Student: I have two sequences to start from, each numbered sequentially along its own chain.
Target, a Zn-ribbon domain-containing OB-fold protein from Nitrospirota: MARKKKEPRPDVVPFEIPDRIEMNYRYSYGGISPFFRAIKEEANLLGSRCARCKKTYLPPRINCSQCYRPTKWVPLGNEGTVITCTTVYYATSRFFSKTPFVCAYIRVDGADTLLLQNIILDDVTQARPGIRVRALFRPERKGEMADFYFVPV
Starting binder, a nanobody: QVQLQESGGGLVMTGGSLRLSCAVSGRIPAYAIMAWFRQAPGKEREFVSGMSWYDGTTYSADSVKDRFTISRDKTKNTVYLQMNSLKPEDTAVYYCAAVDPYGVTLSNLLEGVKYWGQGTQVTVSS

Structure prediction before any mutation:
Amino acid sequence: MARKKKEPRPDVVPFEIPDRIEMNYRYSYGGISPFFRAIKEEANLLGSRCARCKKTYLPPRINCSQCYRPTKWVPLGNEGTVITCTTVYYATSRFFSKTPFVCAYIRVDGADTLLLQNIILDDVTQARPGIRVRALFRPERKGEMADFYFVPV
Amino acid sequence: QVQLQESGGGLVMTGGSLRLSCAVSGRIPAYAIMAWFRQAPGKEREFVSGMSWYDGTTYSADSVKDRFTISRDKTKNTVYLQMNSLKPEDTAVYYCAAVDPYGVTLSNLLEGVKYWGQGTQVTVSS
Repeated sequence: MARKKKEPRPDVVPFEIPDRIEMNYRYSYGGISPFFRAIKEEANLLGSRCARCKKTYLPPRINCSQCYRPTKWVPLGNEGTVITCTTVYYATSRFFSKTPFVCAYIRVDGADTLLLQNIILDDVTQARPGIRVRALFRPERKGEMADFYFVPV
Repeated sequence: QVQLQESGGGLVMTGGSLRLSCAVSGRIPAYAIMAWFRQAPGKEREFVSGMSWYDGTTYSADSVKDRFTISRDKTKNTVYLQMNSLKPEDTAVYYCAAVDPYGVTLSNLLEGVKYWGQGTQVTVSS
């Protein structure tokens, strides 16, 4: 933690002590756990619907963003349309060690919101708005967003 | 069209090591899983180890996961299987495969195989 130095007194000399904190933790997704469980156990996309506002969310929401009433779970298909996308050619983060990749907002059929997810293509220049895509789930899943991605139909 | 050619099989003593290679002619789709299967005489073909081509994520059967390592050289379009601490029960014909993972899990990955290699014999003697 960097601190702004105080105006020094003649008898006070600051020094630094290096330290490192690592921790492991477990967490729950709370009220949207059914979405991640469906990914892990069924290879399926589970949305949530507000019957009052007639709006289906994917990613799901526990409560409607308009009327704030609780939503109900609704299974969705695995196909959708790319609404917008971008190709990332350079990433220095440990989370993005494989370039180039395409990141997209996808409207899955039956959803009224967009899902942010990667598209896997042999030729990244073929990624553009309007293409049809299908979710492809990894054969071994942990219940996380990295368990699936989209490919062109 | 994809063609797969295995090499590196042979006879080795218990506890020994071998490295299998799978040379791929043609383009491996980014979404494919490249995998090794094996078949011992009189037994069904079983999954050994696999790799998602897109990001290199690996999968291994429990019986081999501490002893076998799958890897690749993308510039040579080649998949490898490093087999260490070999046991007589590892004796089998080893096959390279290109798998379309759509609709499959590790337990039925065989159902997704689109292309097979011809196989290479590995024999582990006592």
Where on the target does the binder sit?

Tutor: On strand residues R134, A135, L136, F137, Y149 and V151, plus loop residues including K98, I120, D122, R138, P139, E140 and R141. So the target offers greasy patches ringed by charge, mostly positive. In the starting binder, CDR1 places Y31 on L136 and V151, and I33 on P139. CDR2 places Y54 on I120, D55 against K98 and R138, and Y59 on P139 and E140. CDR3 adds Y102 on R134 and L136, with L106 and L109 on P139. Every structure and every verdict here is computed, not measured, so real binding remains unknown.

Student: Take two CDR2 neighbours. Weaker or stronger: the binder with Y54K and D55E?

Tutor: Weaker, by prediction, so the start remains the current lead. Y54 packs on the target's I120, while D55 forms a salt bridge with R138 and a backbone H-bond to K98. The model can't place the mutant reliably, so its new contacts are unknown. One likely problem is that K54 brings positive charge near K98 and R138.

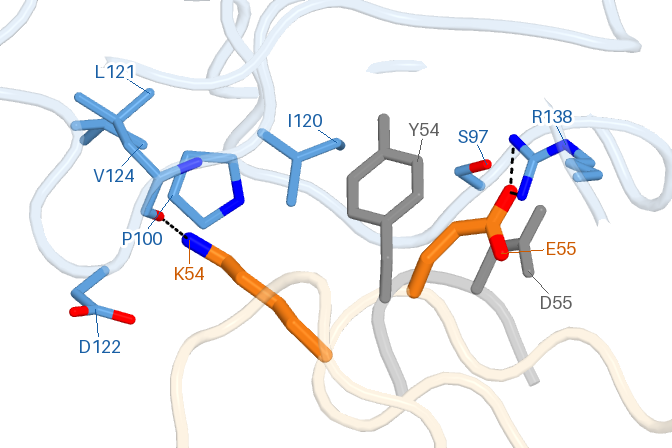
Y54K and D55E near target residues S97, P100, I120, L121, D122, V124 and R138, with the old side chains in gray, the new ones in orange and the target in blue. These views use one predicted model apiece and draw its polar contacts as dashes; only those that persist from model to model count as bonds in the text.

Student: Now Y59W in CDR2 with Y102S and L109R in CDR3. Do they hurt or help the binder's binding to the target?

Tutor: They hurt, and the predicted loss is large; the lead stands. Y59 covers P139 and E140, Y102 lies on R134 and L136, and L109 touches P139. No dependable pose exists for the mutant. R109 may be repelled by the arginines around this site, but the three substitutions can't be separated.

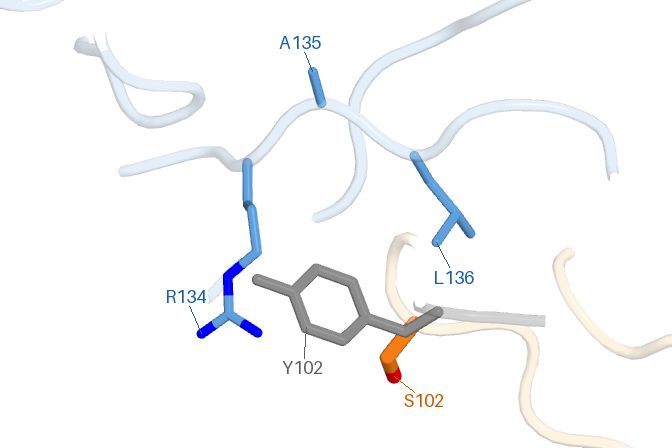
Y102S, laid onto the earlier design's pose, near target residues R134, A135 and L136.

Student: Statement: Y31L, Y54K and T105V together would impair recognition of the target. True?

Tutor: True, recognition is predicted to be badly impaired, and the lead is unchanged. Y31 packs on L136 and V151, Y54 on I120, and T105 only grazes P139. The mutant's own pose is uncertain. Two aromatic rings disappear from greasy ground, which probably costs contact area.

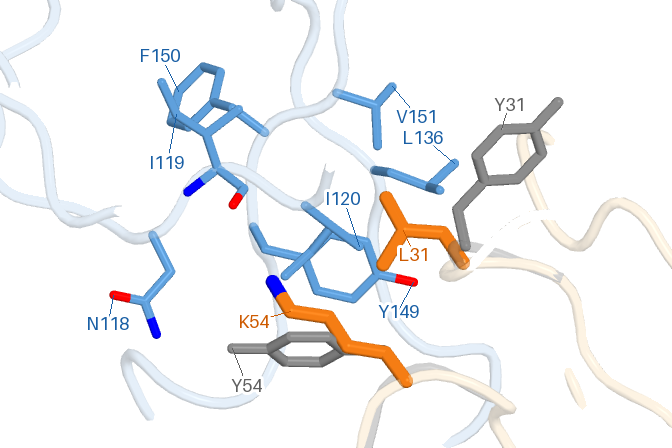
Y31L and Y54K, laid onto the earlier design's pose, near target residues N118, I119, I120, L136, Y149, F150 and V151.

Student: Staying in CDR3, weaker or stronger: the binder with V104N and T105S?

Tutor: Neither; the prediction is about level, so the lead isn't replaced. V104 and T105 both merely brush P139. In the mutant, N104 makes a backbone H-bond to R141, S105 still only grazes the target, and the binder's D100 gains a salt bridge with R134. Against that, L109 lets go of P139. Gains and losses may simply cancel.

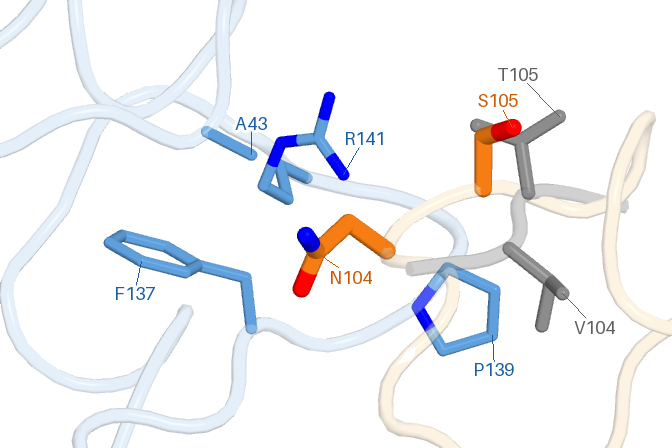
V104N and T105S near target residues A43, F137, P139 and R141.

Student: Next, one substitution per CDR: A30R, G56K and L106R. Do they hurt or help?

Tutor: They hurt, according to the prediction, and the lead stays put. A30 holds D122 through a backbone H-bond, G56 has no steady contact, and L106 packs on P139 and E140. The mutant has no trustworthy pose. Replacing greasy L106 with a charged arginine plausibly spoils the packing on P139, though the other two changes may share the blame.

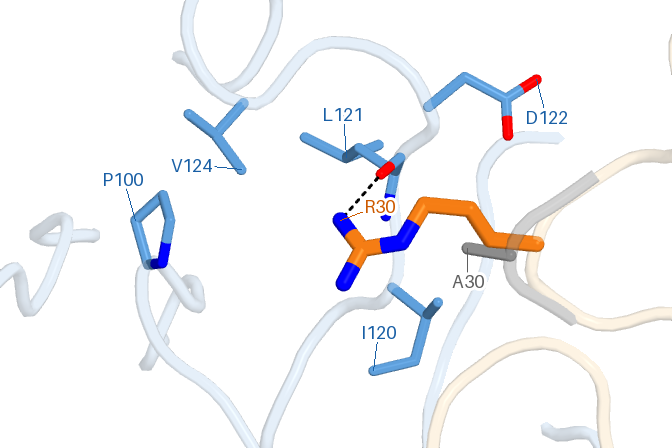
A30R near target residues P100, I120, L121, D122 and V124.

Student: Statement: I33M, D55Y and Y59V would impair recognition of the target. True?

Tutor: True, and the predicted impairment is large; the lead holds. I33 packs on P139, D55 pairs with R138 and lies against K98, and Y59 covers P139 and E140. Again the mutant can't be placed with confidence. D55Y removes the negative charge facing two positive residues, a likely contributor among the three.

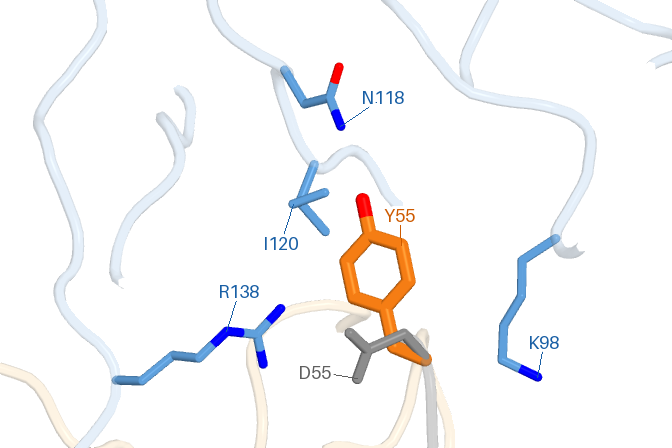
D55Y, laid onto the earlier design's pose, near target residues K98, N118, I120 and R138.

Student: Weaker or stronger: the binder with V104I, T105L and L106K, all in CDR3?

Tutor: Weaker, the model predicts, so the lead is still the start. L105 gains a backbone H-bond to R141, but I104 loses its light touch on P139, and K106 keeps none of L106's packing on P139 and E140. Lysine's charge probably suits that proline poorly.

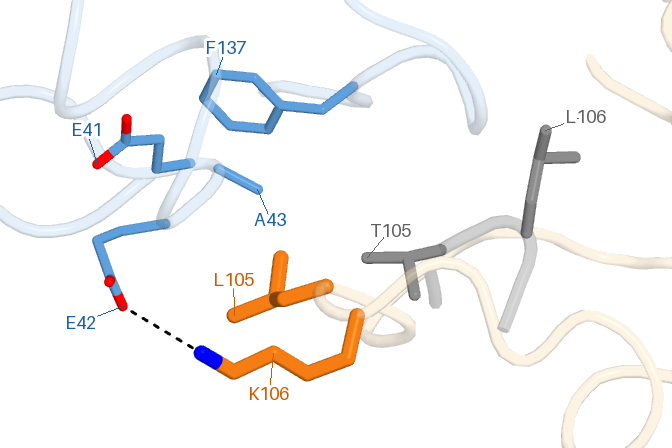
T105L and L106K, with the old binder laid onto the new pose, near target residues E41, E42, A43 and F137.

Student: What about Y54F in CDR2 with T105S in CDR3? Hurt or help?

Tutor: They help, by prediction, and this mutant becomes the current lead. Y54 packs on I120 alone; F54 packs on I120, R138 and Y149. S105 grazes P139 just as T105 did, and L109 loses its packing there. A ring without a hydroxyl may suit this greasy pocket better, although the pair was tested together.

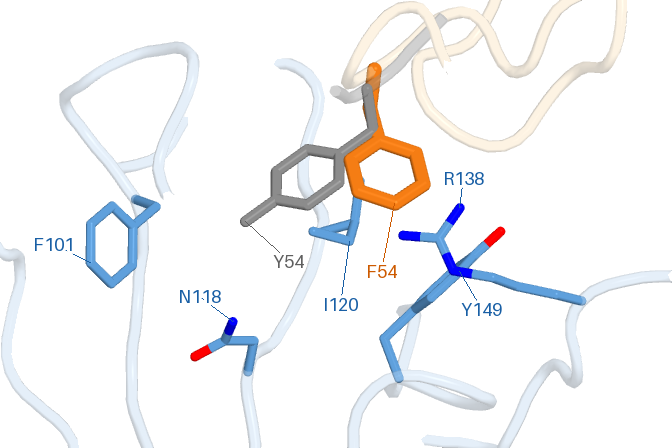
Y54F near target residues F101, N118, I120, R138 and Y149.

Student: Building on that, statement: S52A and G103N would impair recognition of the target. True?

Tutor: Not true; recognition is predicted to improve, and both substitutions join the lead. Oddly, neither site gains a contact of its own: A52 still brushes R138, and N103 touches nothing steadily. Elsewhere, Y59 gains an H-bond to R138 and L109 regains P139, while Y31 loses V151. The extra hold on R138 may help, but which substitution brings it is unclear.

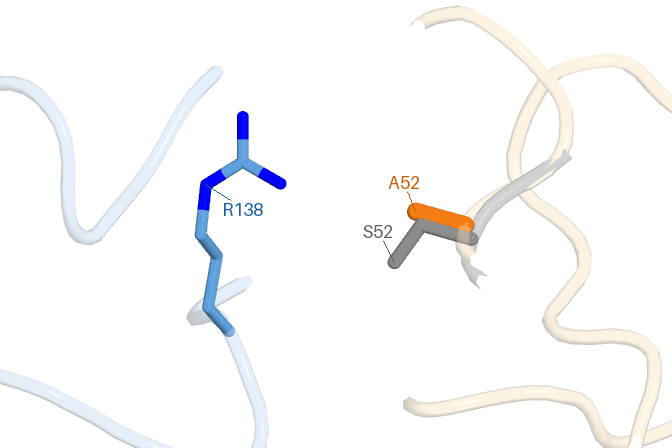
S52A near target residue R138.

Student: Weaker or stronger: the binder with Y31W, A52Q and T57Y?

Tutor: Weaker, in the prediction, so the lead is kept. Yet the contacts look richer: W31 packs on V151 as well as L136, Q52 forms an H-bond to Y149, and Y57 brushes R138, E140 and K142 where T57 touched only R138. The contacts don't explain this result. All three side chains are bulkier, which might carry a cost they don't show.

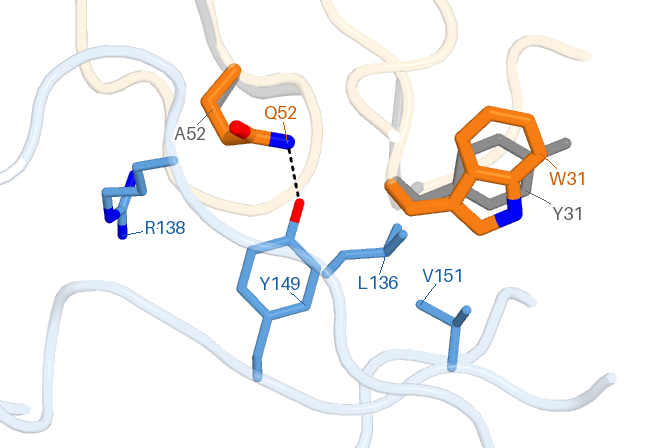
Y31W and A52Q near target residues L136, R138, Y149 and V151.

Student: Say whether D55A and T57E, both in CDR2, hurt or help.

Tutor: They hurt, with a large predicted loss, and the lead doesn't move. D55 packs on K98 and forms a salt bridge with R138; T57 just grazes R138. The mutant's pose is unreliable. Alanine can't supply D55's negative charge, and E57, two positions along, apparently doesn't make up for it.

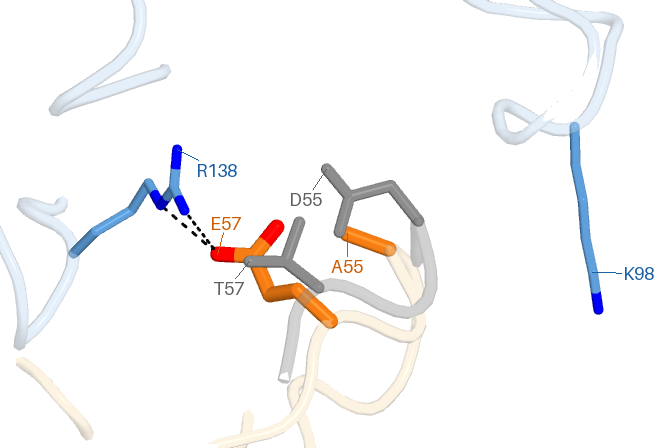
D55A and T57E near target residues K98 and R138.

Student: Statement: Y102L, V104N and N108K, all in CDR3, would impair recognition. True?

Tutor: Not true; recognition is predicted to improve, and all three enter the lead. L102 only grazes L136, where Y102 packed on R134 and L136. N104 still brushes P139, and K108 touches nothing steadily. The visible gain is at N103, already in the lead: its side chain now H-bonds to the backbone of A135 and F137 and packs on L136. Those polar links probably outweigh the packing L109 loses on P139, but no single substitution can be credited.

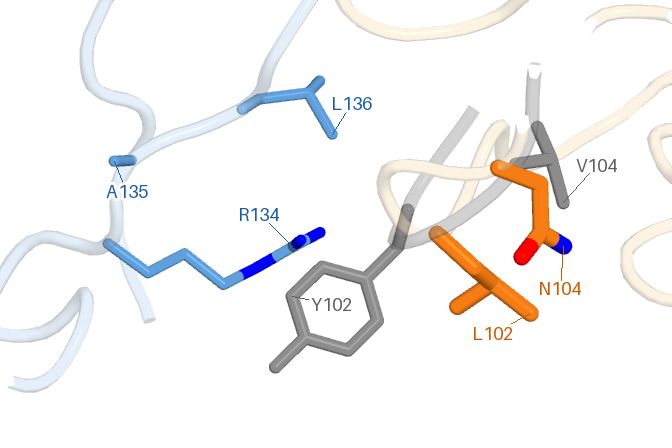
Y102L and V104N near target residues R134, A135 and L136.

Student: Weaker or stronger: the binder with F54Y, N104I and S105T?

Tutor: Much weaker, by prediction, so F54, N104 and S105 stay. The contacts give little warning. Y54 keeps F54's packing on I120, R138 and Y149 and adds an H-bond to R138, and L109 returns to P139. On the other side, T57 loses its H-bond to R138 and L106 its packing on E140. Those losses look too small to account for so large a drop.

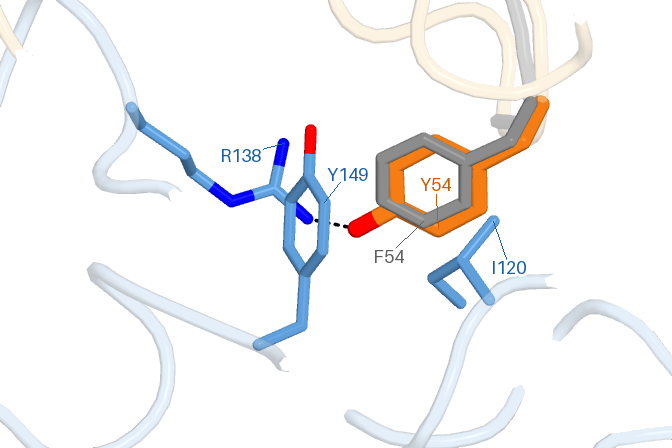
F54Y near target residues I120, R138 and Y149.

Student: Do Y59H in CDR2 and S105I and L106I in CDR3 hurt or help?

Tutor: They hurt, and the predicted loss is large; the lead remains. Y59 and L106 both pack on P139 and E140, while S105 only grazes P139. The mutant has no reliable pose. Histidine is smaller and more polar than tyrosine, so it probably covers P139 less well, but the CDR3 changes may matter too.

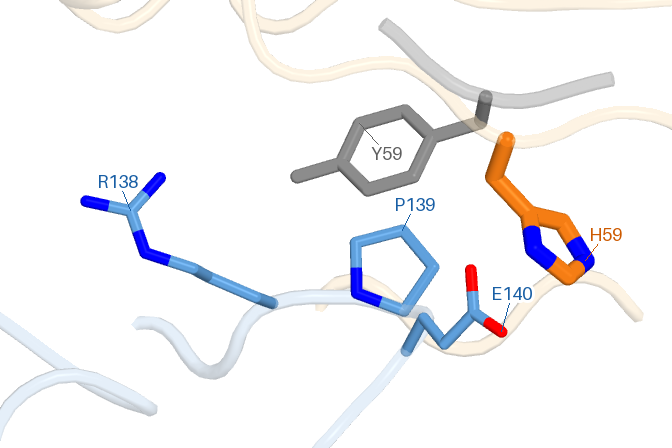
Y59H near target residues R138, P139 and E140.

Student: Statement: Y59T and S105G would impair recognition of the target. True?

Tutor: True, recognition is predicted to be severely impaired, and the lead is unaltered. Y59 again gives up its place on P139 and E140, and S105 its slight touch on P139, with no dependable pose for the mutant. Threonine has no ring and far less surface, which is the likelier loss.

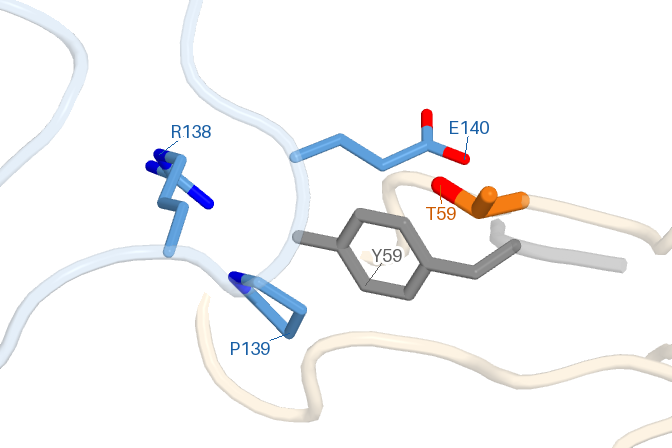
Y59T near target residues R138, P139 and E140.

Student: Weaker or stronger: the binder with I28L in CDR1 and F54I and T57D in CDR2?

Tutor: Much weaker, the model predicts, and the lead stays. L28 loses a faint touch on D122. I54 packs on I120, L121 and D122 but no longer on R138 or Y149. D57 replaces T57's H-bond to R138 with a salt bridge, which evidently isn't enough. Isoleucine lacks the aromatic ring that F54 offers, a plausible part of the loss.

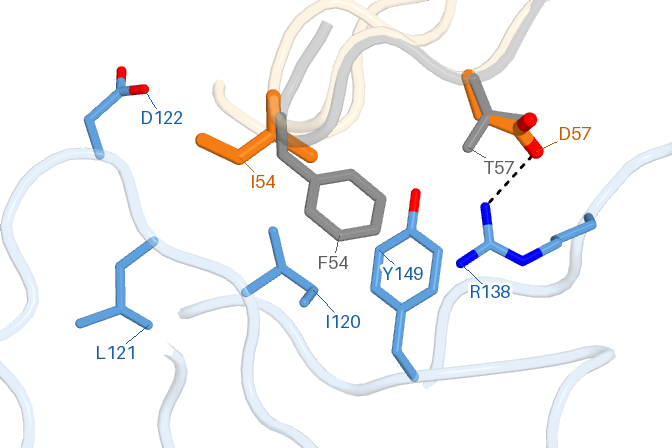
F54I and T57D, with the old binder laid onto the new pose, near target residues I120, L121, D122, R138 and Y149.

Student: So which binder is the overall best, and how does it compare with the start?

Tutor: The one carrying Y54F, T105S, S52A, G103N, Y102L, V104N and N108K. It is predicted to be far better than the start, with a confidently modelled interface.
Best binder: QVQLQESGGGLVMTGGSLRLSCAVSGRIPAYAIMAWFRQAPGKEREFVSGMAWFDGTTYSADSVKDRFTISRDKTKNTVYLQMNSLKPEDTAVYYCAAVDPLNNSLSKLLEGVKYWGQGTQVTVSS

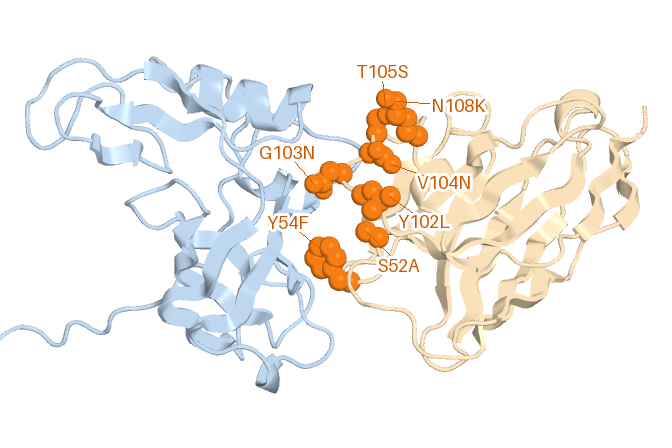
The whole complex, with the target in pale blue, the binder in pale orange and the side chains that differ from the start as orange spheres.

Student: What does this target want from a binder?

Tutor: The predictions favor an aromatic, greasy residue at 54, against I120, R138 and Y149: phenylalanine sits in the best design, while mutants with lysine, isoleucine or a return to tyrosine all fall behind. They favor tyrosine at 59, over P139 and E140; tryptophan, valine, histidine and threonine all appear in much weaker mutants. Position 55 wants aspartate's short negative side chain facing R138, since glutamate, tyrosine and alanine all come with losses. At 57, threonine is the safe choice, as an added acid or a bulky tyrosine goes with weaker predictions.

In CDR3, asparagine at 103 can reach the backbone of A135 and F137, D100 pairs with R134, and leucine at 106 suits P139. In CDR1, keep Y31, I33 and A30, whose backbone holds D122. Avoid new positive charge facing the site: the binder's R72 and K74 already lie close to K98. Most of these substitutions were tested in groups, so treat each lesson as a strong hint, not proof.